# Tuning an antibody against a MerR family regulator

A phenylalanine sits on a helix of our target, a MerR family DNA-binding transcriptional regulator from unclassified Bacillota, with a glutamine one turn before it and a pair of glutamates just after. The starting antibody Fv meets this aromatic ring with loops from both its heavy and light chains.

Target sequence: MRLHGPDEPVYTIGVAARLLGVNPQTLRQIEREGLLEPARTEANMRLYSQNDLMLLQRICFLVREEGVNLAGVKMILQIESKHGNTTIRYREVTQRVSRGARPDEGNGNS

Starting design: VH: QVQLVQSGAEVKKPGASVKVSCKAFGYTFTDYSIHWVRQAPGQGLEWVGWIRPNNGKTNYAQKFQGRVTMTRDTSISTAYMELSRLRSDDTAVYYCARLDLRTAGLDIWGQGTMVTVSS VL: DIQMTQSPSSVSASVGDRVTIACRASESIIFSLNWYQQRPGKAPQLLIYAASNLESGVPSRFSGSGSGTDFTLTINSLQPEDFATYYCQQWRSKERTFGGGTKLEIK

Predicted complex (target, then binder):
Amino acid sequence: MRLHGPDEPVYTIGVAARLLGVNPQTLRQIEREGLLEPARTEANMRLYSQNDLMLLQRICFLVREEGVNLAGVKMILQIESKHGNTTIRYREVTQRVSRGARPDEGNGNS
Amino acid sequence: QVQLVQSGAEVKKPGASVKVSCKAFGYTFTDYSIHWVRQAPGQGLEWVGWIRPNNGKTNYAQKFQGRVTMTRDTSISTAYMELSRLRSDDTAVYYCARLDLRTAGLDIWGQGTMVTVSS
Amino acid sequence: DIQMTQSPSSVSASVGDRVTIACRASESIIFSLNWYQQRPGKAPQLLIYAASNLESGVPSRFSGSGSGTDFTLTINSLQPEDFATYYCQQWRSKERTFGGGTKLEIK
Repeated sequence: MRLHGPDEPVYTIGVAARLLGVNPQTLRQIEREGLLEPARTEANMRLYSQNDLMLLQRICFLVREEGVNLAGVKMILQIESKHGNTTIRYREVTQRVSRGARPDEGNGNS
Repeated sequence: QVQLVQSGAEVKKPGASVKVSCKAFGYTFTDYSIHWVRQAPGQGLEWVGWIRPNNGKTNYAQKFQGRVTMTRDTSISTAYMELSRLRSDDTAVYYCARLDLRTAGLDIWGQGTMVTVSS
Repeated sequence: DIQMTQSPSSVSASVGDRVTIACRASESIIFSLNWYQQRPGKAPQLLIYAASNLESGVPSRFSGSGSGTDFTLTINSLQPEDFATYYCQQWRSKERTFGGGTKLEIK
């Protein structure tokens, strides 16, 4: 039984983290990387939808299976959204990120 | 054409080991994890584990931990699964399959290798 | 690890029928569920990924639904080639697990 629509933001960060098997700081970091921006309550608490959890599960899967950081996941997802077929480019993106080709936090460009 | 081709059927006695090969064709072998799945006669599918060919990293189902070893030889685009201390309930068809990261699914399967363990 | 329970274990149906197959996870897997079809004597084939998305080349008579712990595969207007065994598989955890399978037989 579905109690709410798939885009309705209903899960707090604590519940979402528990469902995903990660700590909440991982979800905050995913947001900081621009991978997913959750809705906010009037009290500024994060709320996630079921579709948000689907994307988060995919992000966690990619980190687990490829061992890449969140910047690498972002590149993979961006390639997927542009091409519709991700198998052609995964190795090149993974190798580039693993070799430190990604923008670094603390880069003086800001 | 993209395919996985496995080694031929094996007959073993209890206590022996078996090593099944899985050769990749038509794609870049190191781009995809290879999963191993077995199926006892008349039974369902059982996940054994995976190997990542680019670095040799593995992940095994707990049931097989300590008895299974997955390896690869990237120069010949071939993955291997070795199962030791065989017993009769290891009799099964052993499949290798390629993981597609987009779907988290096994999109290309080998033809299967029958391993029979009988005393 | 996460146990997957399929029901029914077998079903008899006729060409043209609508069939629904259930898969239940022992804990929430959100959407991390794929469906496979295995025809007699053949390797399995990916049918549906992430609970509801059809793999390339899969006919639209197949559909998947569900999230969390309860999932269904529906086949509308069965065709002769649909008589096979169907397996669900979770990929939420490091250790993947399959359901026990549902054999779809011609009536």

Every structure and binding effect here is computed, and none is measured. Antibody residues are labeled heavy or light and numbered sequentially along each chain; unlabeled residues belong to the target. Each step modifies the best design so far, called the template, and is judged against it.

## Step 1: light S32L

With light S32L, predicted binding is sharply reduced. This CDR-L1 serine rests against the target's Q57 and hydrogen bonds to it. Leucine is larger and has no hydroxyl, so it may both crowd the glutamine and deprive it of a partner. That is only an inference, since the variant cannot be placed reliably on the target. The template stays.

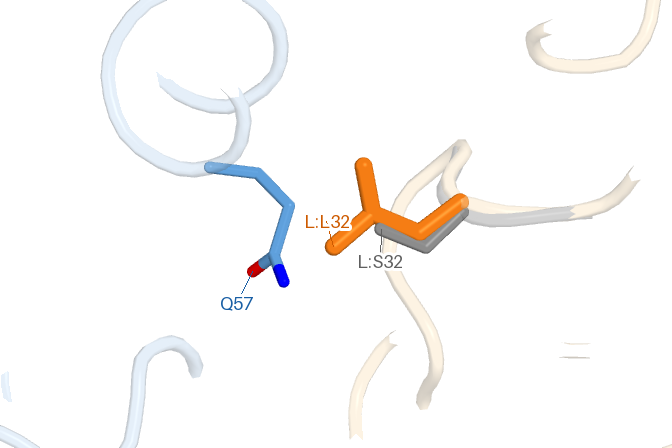
Light S32L near target Q57, with the variant overlaid on the template's pose: old side chain gray, new one orange, target blue. Throughout, dashed lines are the polar contacts of just the one model drawn; the text counts only contacts that most of the models share.

## Step 2: light R92H and S93T

Substituting light R92H and S93T together lowers predicted affinity, and neither is kept. In the template's CDR-L3, light R92 hydrogen bonds to the backbone of L19 and, through its own backbone, to R64. Light S93 only grazes R64. The variant's modelled position is too uncertain to show which substitution matters.

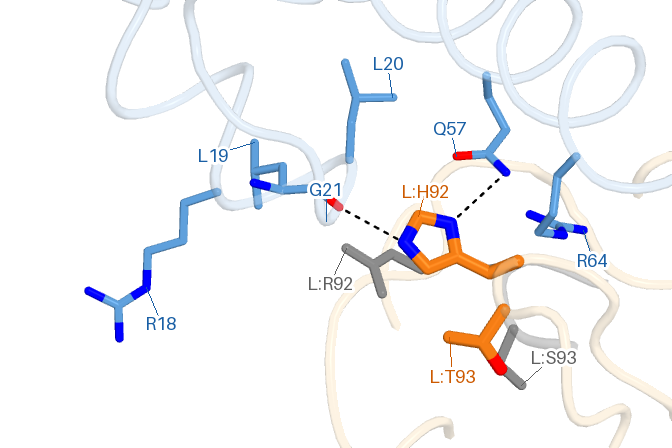
Light R92H and S93T beside target L19, L20 and R64.

## Step 3: light I30R and W91F

Light I30R with light W91F makes the design much less likely to bind, by the model, so the template stands. Light I30 lies on a patch of leucines, L19, L20 and L53, while light W91 covers Q57 and the phenylalanine, F61. No dependable complex emerges for the variant. A charge on the greasy patch could be responsible, as could the smaller ring.

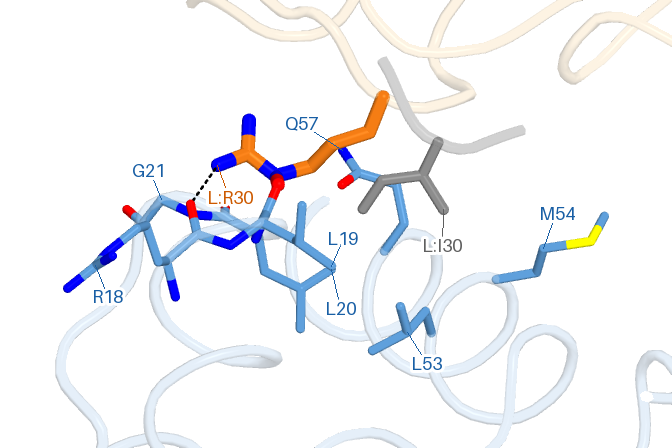
Light I30R facing target L19, L20 and L53.

## Step 4: heavy T30V

Heavy T30V leaves predicted binding essentially unchanged. Threonine and valine have similar shapes, and both merely brush R91 from CDR-H1, which suggests the hydroxyl contributes little here. The template keeps its threonine.

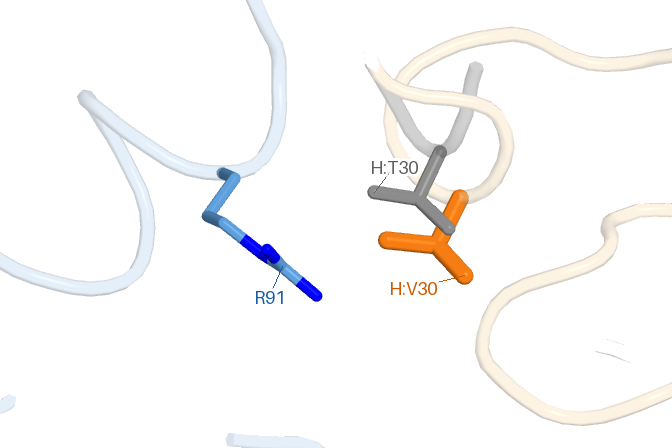
Heavy T30V next to target R91.

## Step 5: heavy L99V

Predicted affinity is higher with heavy L99V, which enters the template. The CDR-H3 leucine made only glancing contact with F61 and E65, whereas valine settles against F61 and E66.

New polar contacts also appear around the glutamates. The backbone of heavy S33 hydrogen bonds to E66, heavy H35 hydrogen bonds to E65, and light R96 forms a salt bridge with E65. The shorter side chain probably gives these neighbors room to reach their partners.

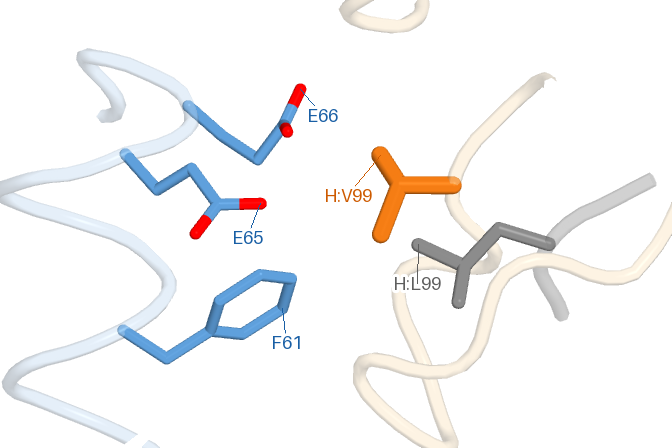
Heavy L99V among target F61, E65 and E66.

## Step 6: heavy D31F

After heavy D31F, predicted binding is about the same, and the substitution is not adopted. In the current template, this CDR-H1 aspartate leans on T94. Phenylalanine contacts R91 and Q95 instead, while heavy T28 loses its contact with R91. It looks like an even trade at the rim of the interface.

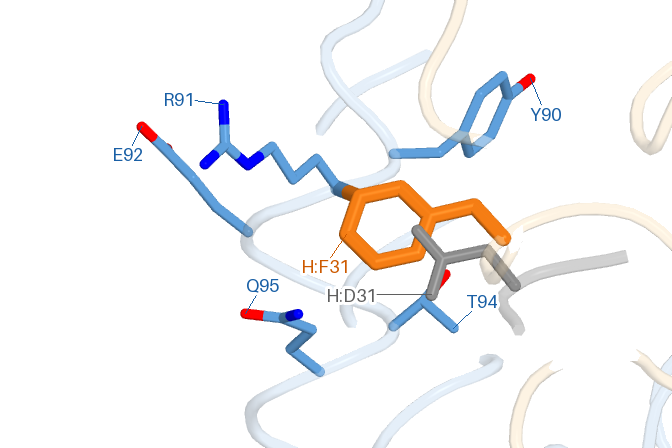
Heavy D31F with target R91, T94 and Q95.

## Step 7: heavy R52E

The charge reversal heavy R52E reduces predicted binding. From CDR-H2, arginine hydrogen bonds to the backbones of R64 and E65 and lies against E66 and G67, where the helix ends. Glutamate cannot donate those bonds, and it brings negative charge close to E66. It gains a salt bridge with R91, and the backbone of light W91 picks up a hydrogen bond to R64, but these apparently fail to compensate. Arginine stays.

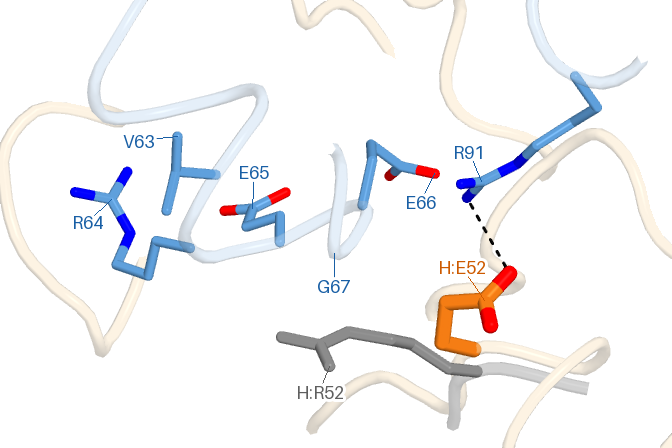
Heavy R52E near target R64, E65, E66 and R91.

## Step 8: heavy Y32M and light I30L

Combining heavy Y32M with light I30L improves predicted binding, and both are carried forward. The CDR-H1 tyrosine only skimmed E66, Y90 and R91, while the flexible methionine nestles against Y90. Light L30 touches the same residues as the isoleucine did: L19, L20, L53 and Q57. Closer nonpolar packing at either site could explain the gain, and this step cannot separate them.

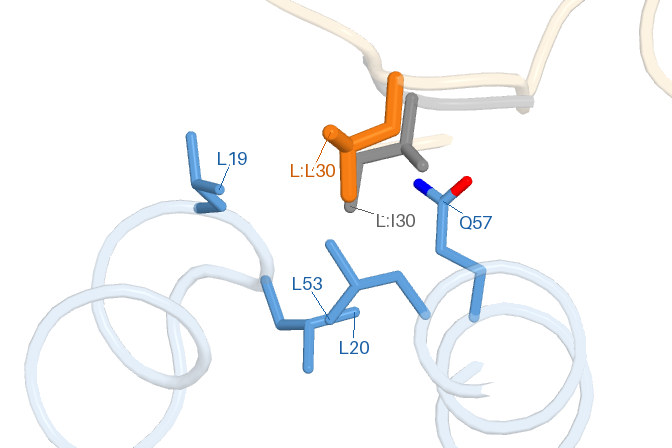
Light I30L against target L19, L20, L53 and Q57.

## Step 9: heavy S33R

Heavy S33R gives much lower predicted affinity and is discarded. This CDR-H1 serine hydrogen bonds to E66 through both its backbone and its side chain. Arginine forms salt bridges with E65 and E66, but the antibody shifts on the target. Heavy H35 and heavy W50 lose their contacts with E65, and heavy R52 loses its bond to the R64 backbone. Complementary charge seems to count for little when the side chain carrying it displaces its neighbors.

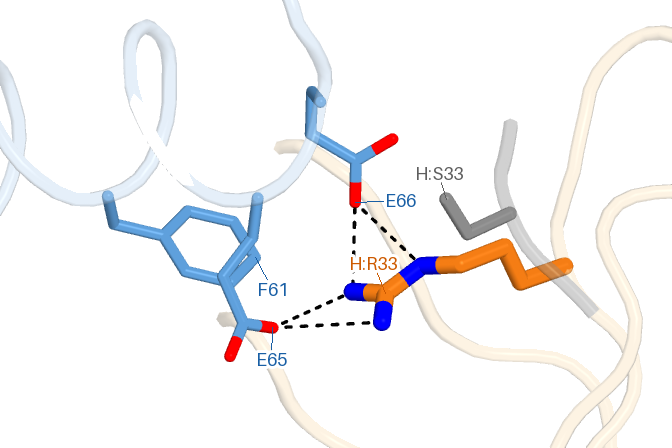
Heavy S33R alongside target F61, E65 and E66.

## Step 10: heavy V99F

By the model, heavy V99F is far less likely to bind, so valine remains. Both side chains contact F61, but with phenylalanine, heavy S33 loses its hydrogen bonds to E66 and heavy T28 parts from R91. In exchange, heavy T30 hydrogen bonds to R91 and heavy R52 forms a salt bridge with E66. Together with the earlier leucine, this suggests that bulk here keeps heavy S33 away from E66.

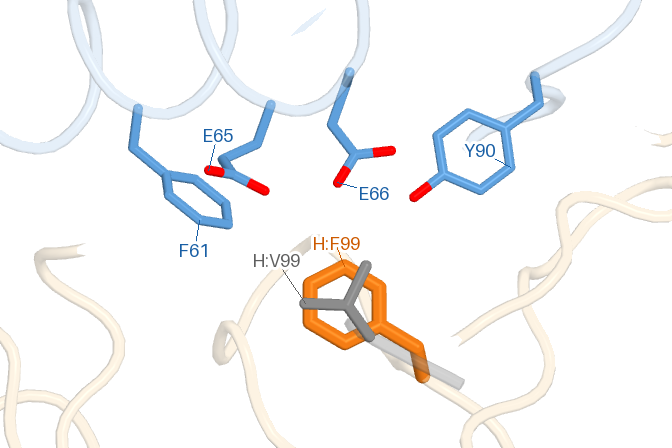
Heavy V99F amid target F61, E65, E66 and Y90.

## Step 11: light L30V

Predicted binding is roughly unchanged by light L30V, and the template retains leucine. Valine no longer reaches L20 but still meets L19, L53 and Q57. The patch appears to tolerate a smaller aliphatic side chain.

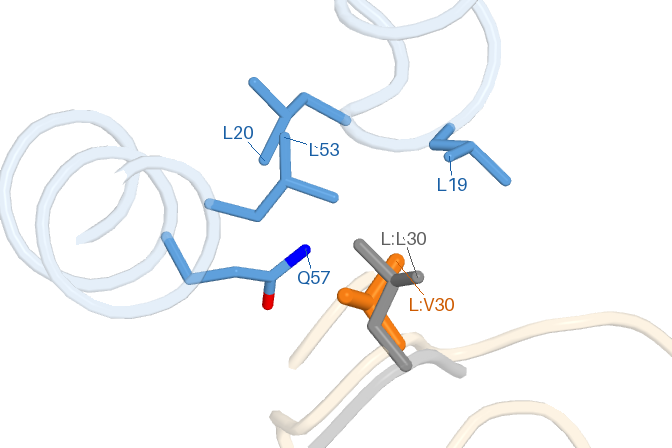
Light L30V beside target L19, L20, L53 and Q57.

## Step 12: light L30I and R96N

Pairing light L30I with light R96N greatly reduces predicted binding; both are dropped. Isoleucine keeps L19 and L20 but lets go of L53 and Q57. In CDR-L3, the short, neutral asparagine gives up the salt bridge to E65 and finds no lasting contact. Since earlier templates carried light I30, the lost salt bridge is the likelier cause, though it is not tested alone.

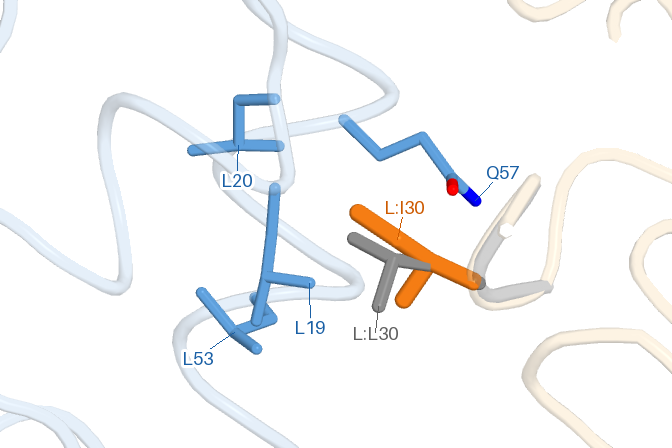
Light L30I with target L19, L20, L53 and Q57.

## Step 13: heavy S33Y and light R92H

Predicted affinity is far lower for heavy S33Y plus light R92H, leaving the template as it was. Heavy S33 had hydrogen bonded to E66, and light R92 to the L19 backbone. The variant has no trustworthy placement, so its contacts cannot explain the result. Tyrosine may be too large at heavy position 33, as arginine seemed to be, but the histidine could also contribute.

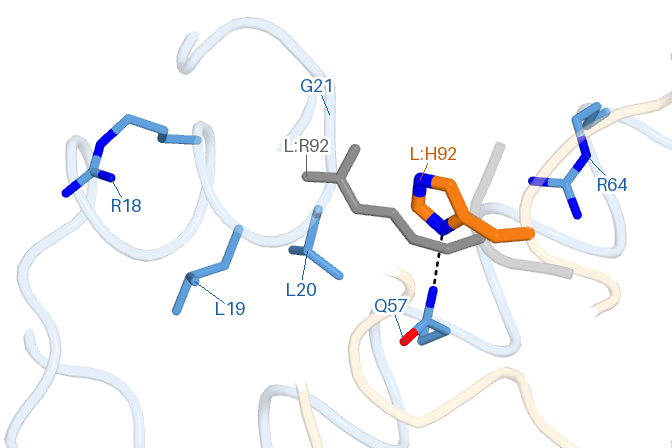
Light R92H near target L19, L20 and R64.

## Step 14: light L30H

Light L30H lowers predicted affinity and is set aside. Histidine keeps the contact with L53 and hydrogen bonds to Q57, but it loses leucine's packing against L19 and L20. Covering these nonpolar residues is probably worth more than the added polar bond.

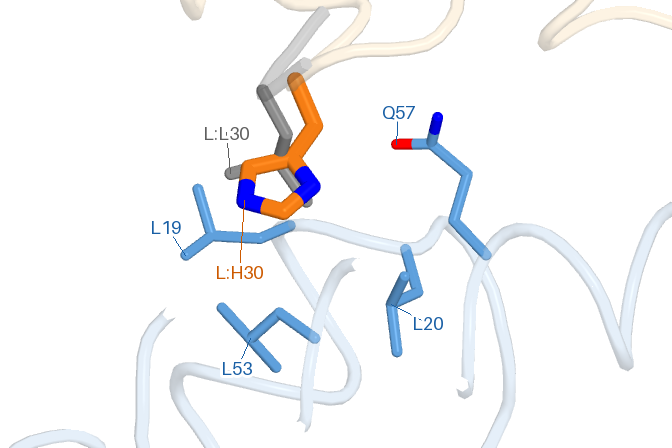
Light L30H facing target L19, L20, L53 and Q57.

## Step 15: light R92F

With light R92F, predicted binding is improved, and the variant becomes the template. Arginine's hydrogen bond to the L19 backbone gives way to an aromatic ring lying against L20. Elsewhere, heavy T28 loses contact with R91. The gain plausibly comes from covering more of the leucine patch with a side chain that, unlike arginine, sheds water easily.

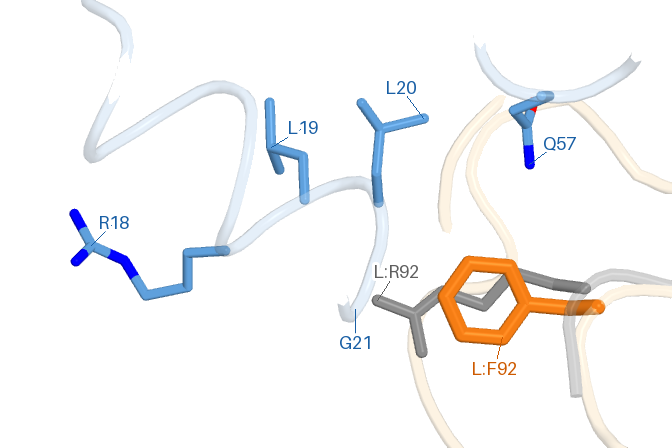
Light R92F next to target L19, L20 and G21.

## What this target wants

The best design overall carries heavy Y32M, heavy L99V, light I30L and light R92F. Its predicted binding is greatly improved over the start, and its interface is modelled with confidence.

Final design: VH: QVQLVQSGAEVKKPGASVKVSCKAFGYTFTDMSIHWVRQAPGQGLEWVGWIRPNNGKTNYAQKFQGRVTMTRDTSISTAYMELSRLRSDDTAVYYCARVDLRTAGLDIWGQGTMVTVSS VL: DIQMTQSPSSVSASVGDRVTIACRASESILFSLNWYQQRPGKAPQLLIYAASNLESGVPSRFSGSGSGTDFTLTINSLQPEDFATYYCQQWFSKERTFGGGTKLEIK

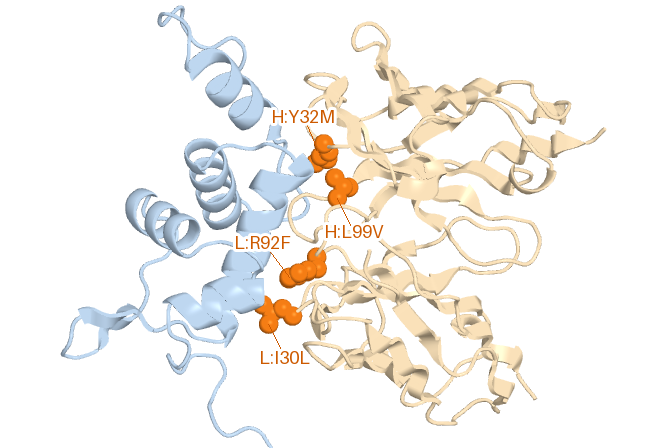
The final complex, with the target pale blue, the antibody pale orange and the side chains that differ from the start as orange spheres.

The predictions favor nonpolar side chains on the leucine patch: leucine or valine at light 30, and phenylalanine at light 92. Beside it, they favor a small hydrogen-bonding serine at light 32 for Q57. F61 is enclosed by light W91, heavy A104 and heavy 99, where compact valine does better than leucine or phenylalanine. Heavy M32 and heavy L101 cover Y90.

Around E65 and E66, the favored arrangement is polar, with a small serine at heavy 33, a hydrogen bond from heavy H35, and arginines at heavy 52 and light 96. Heavy 30 and 31 appear more forgiving. The predictions argue against bulk at heavy 33, heavy 99 or light 32, negative charge at heavy 52, and polar side chains at light 30.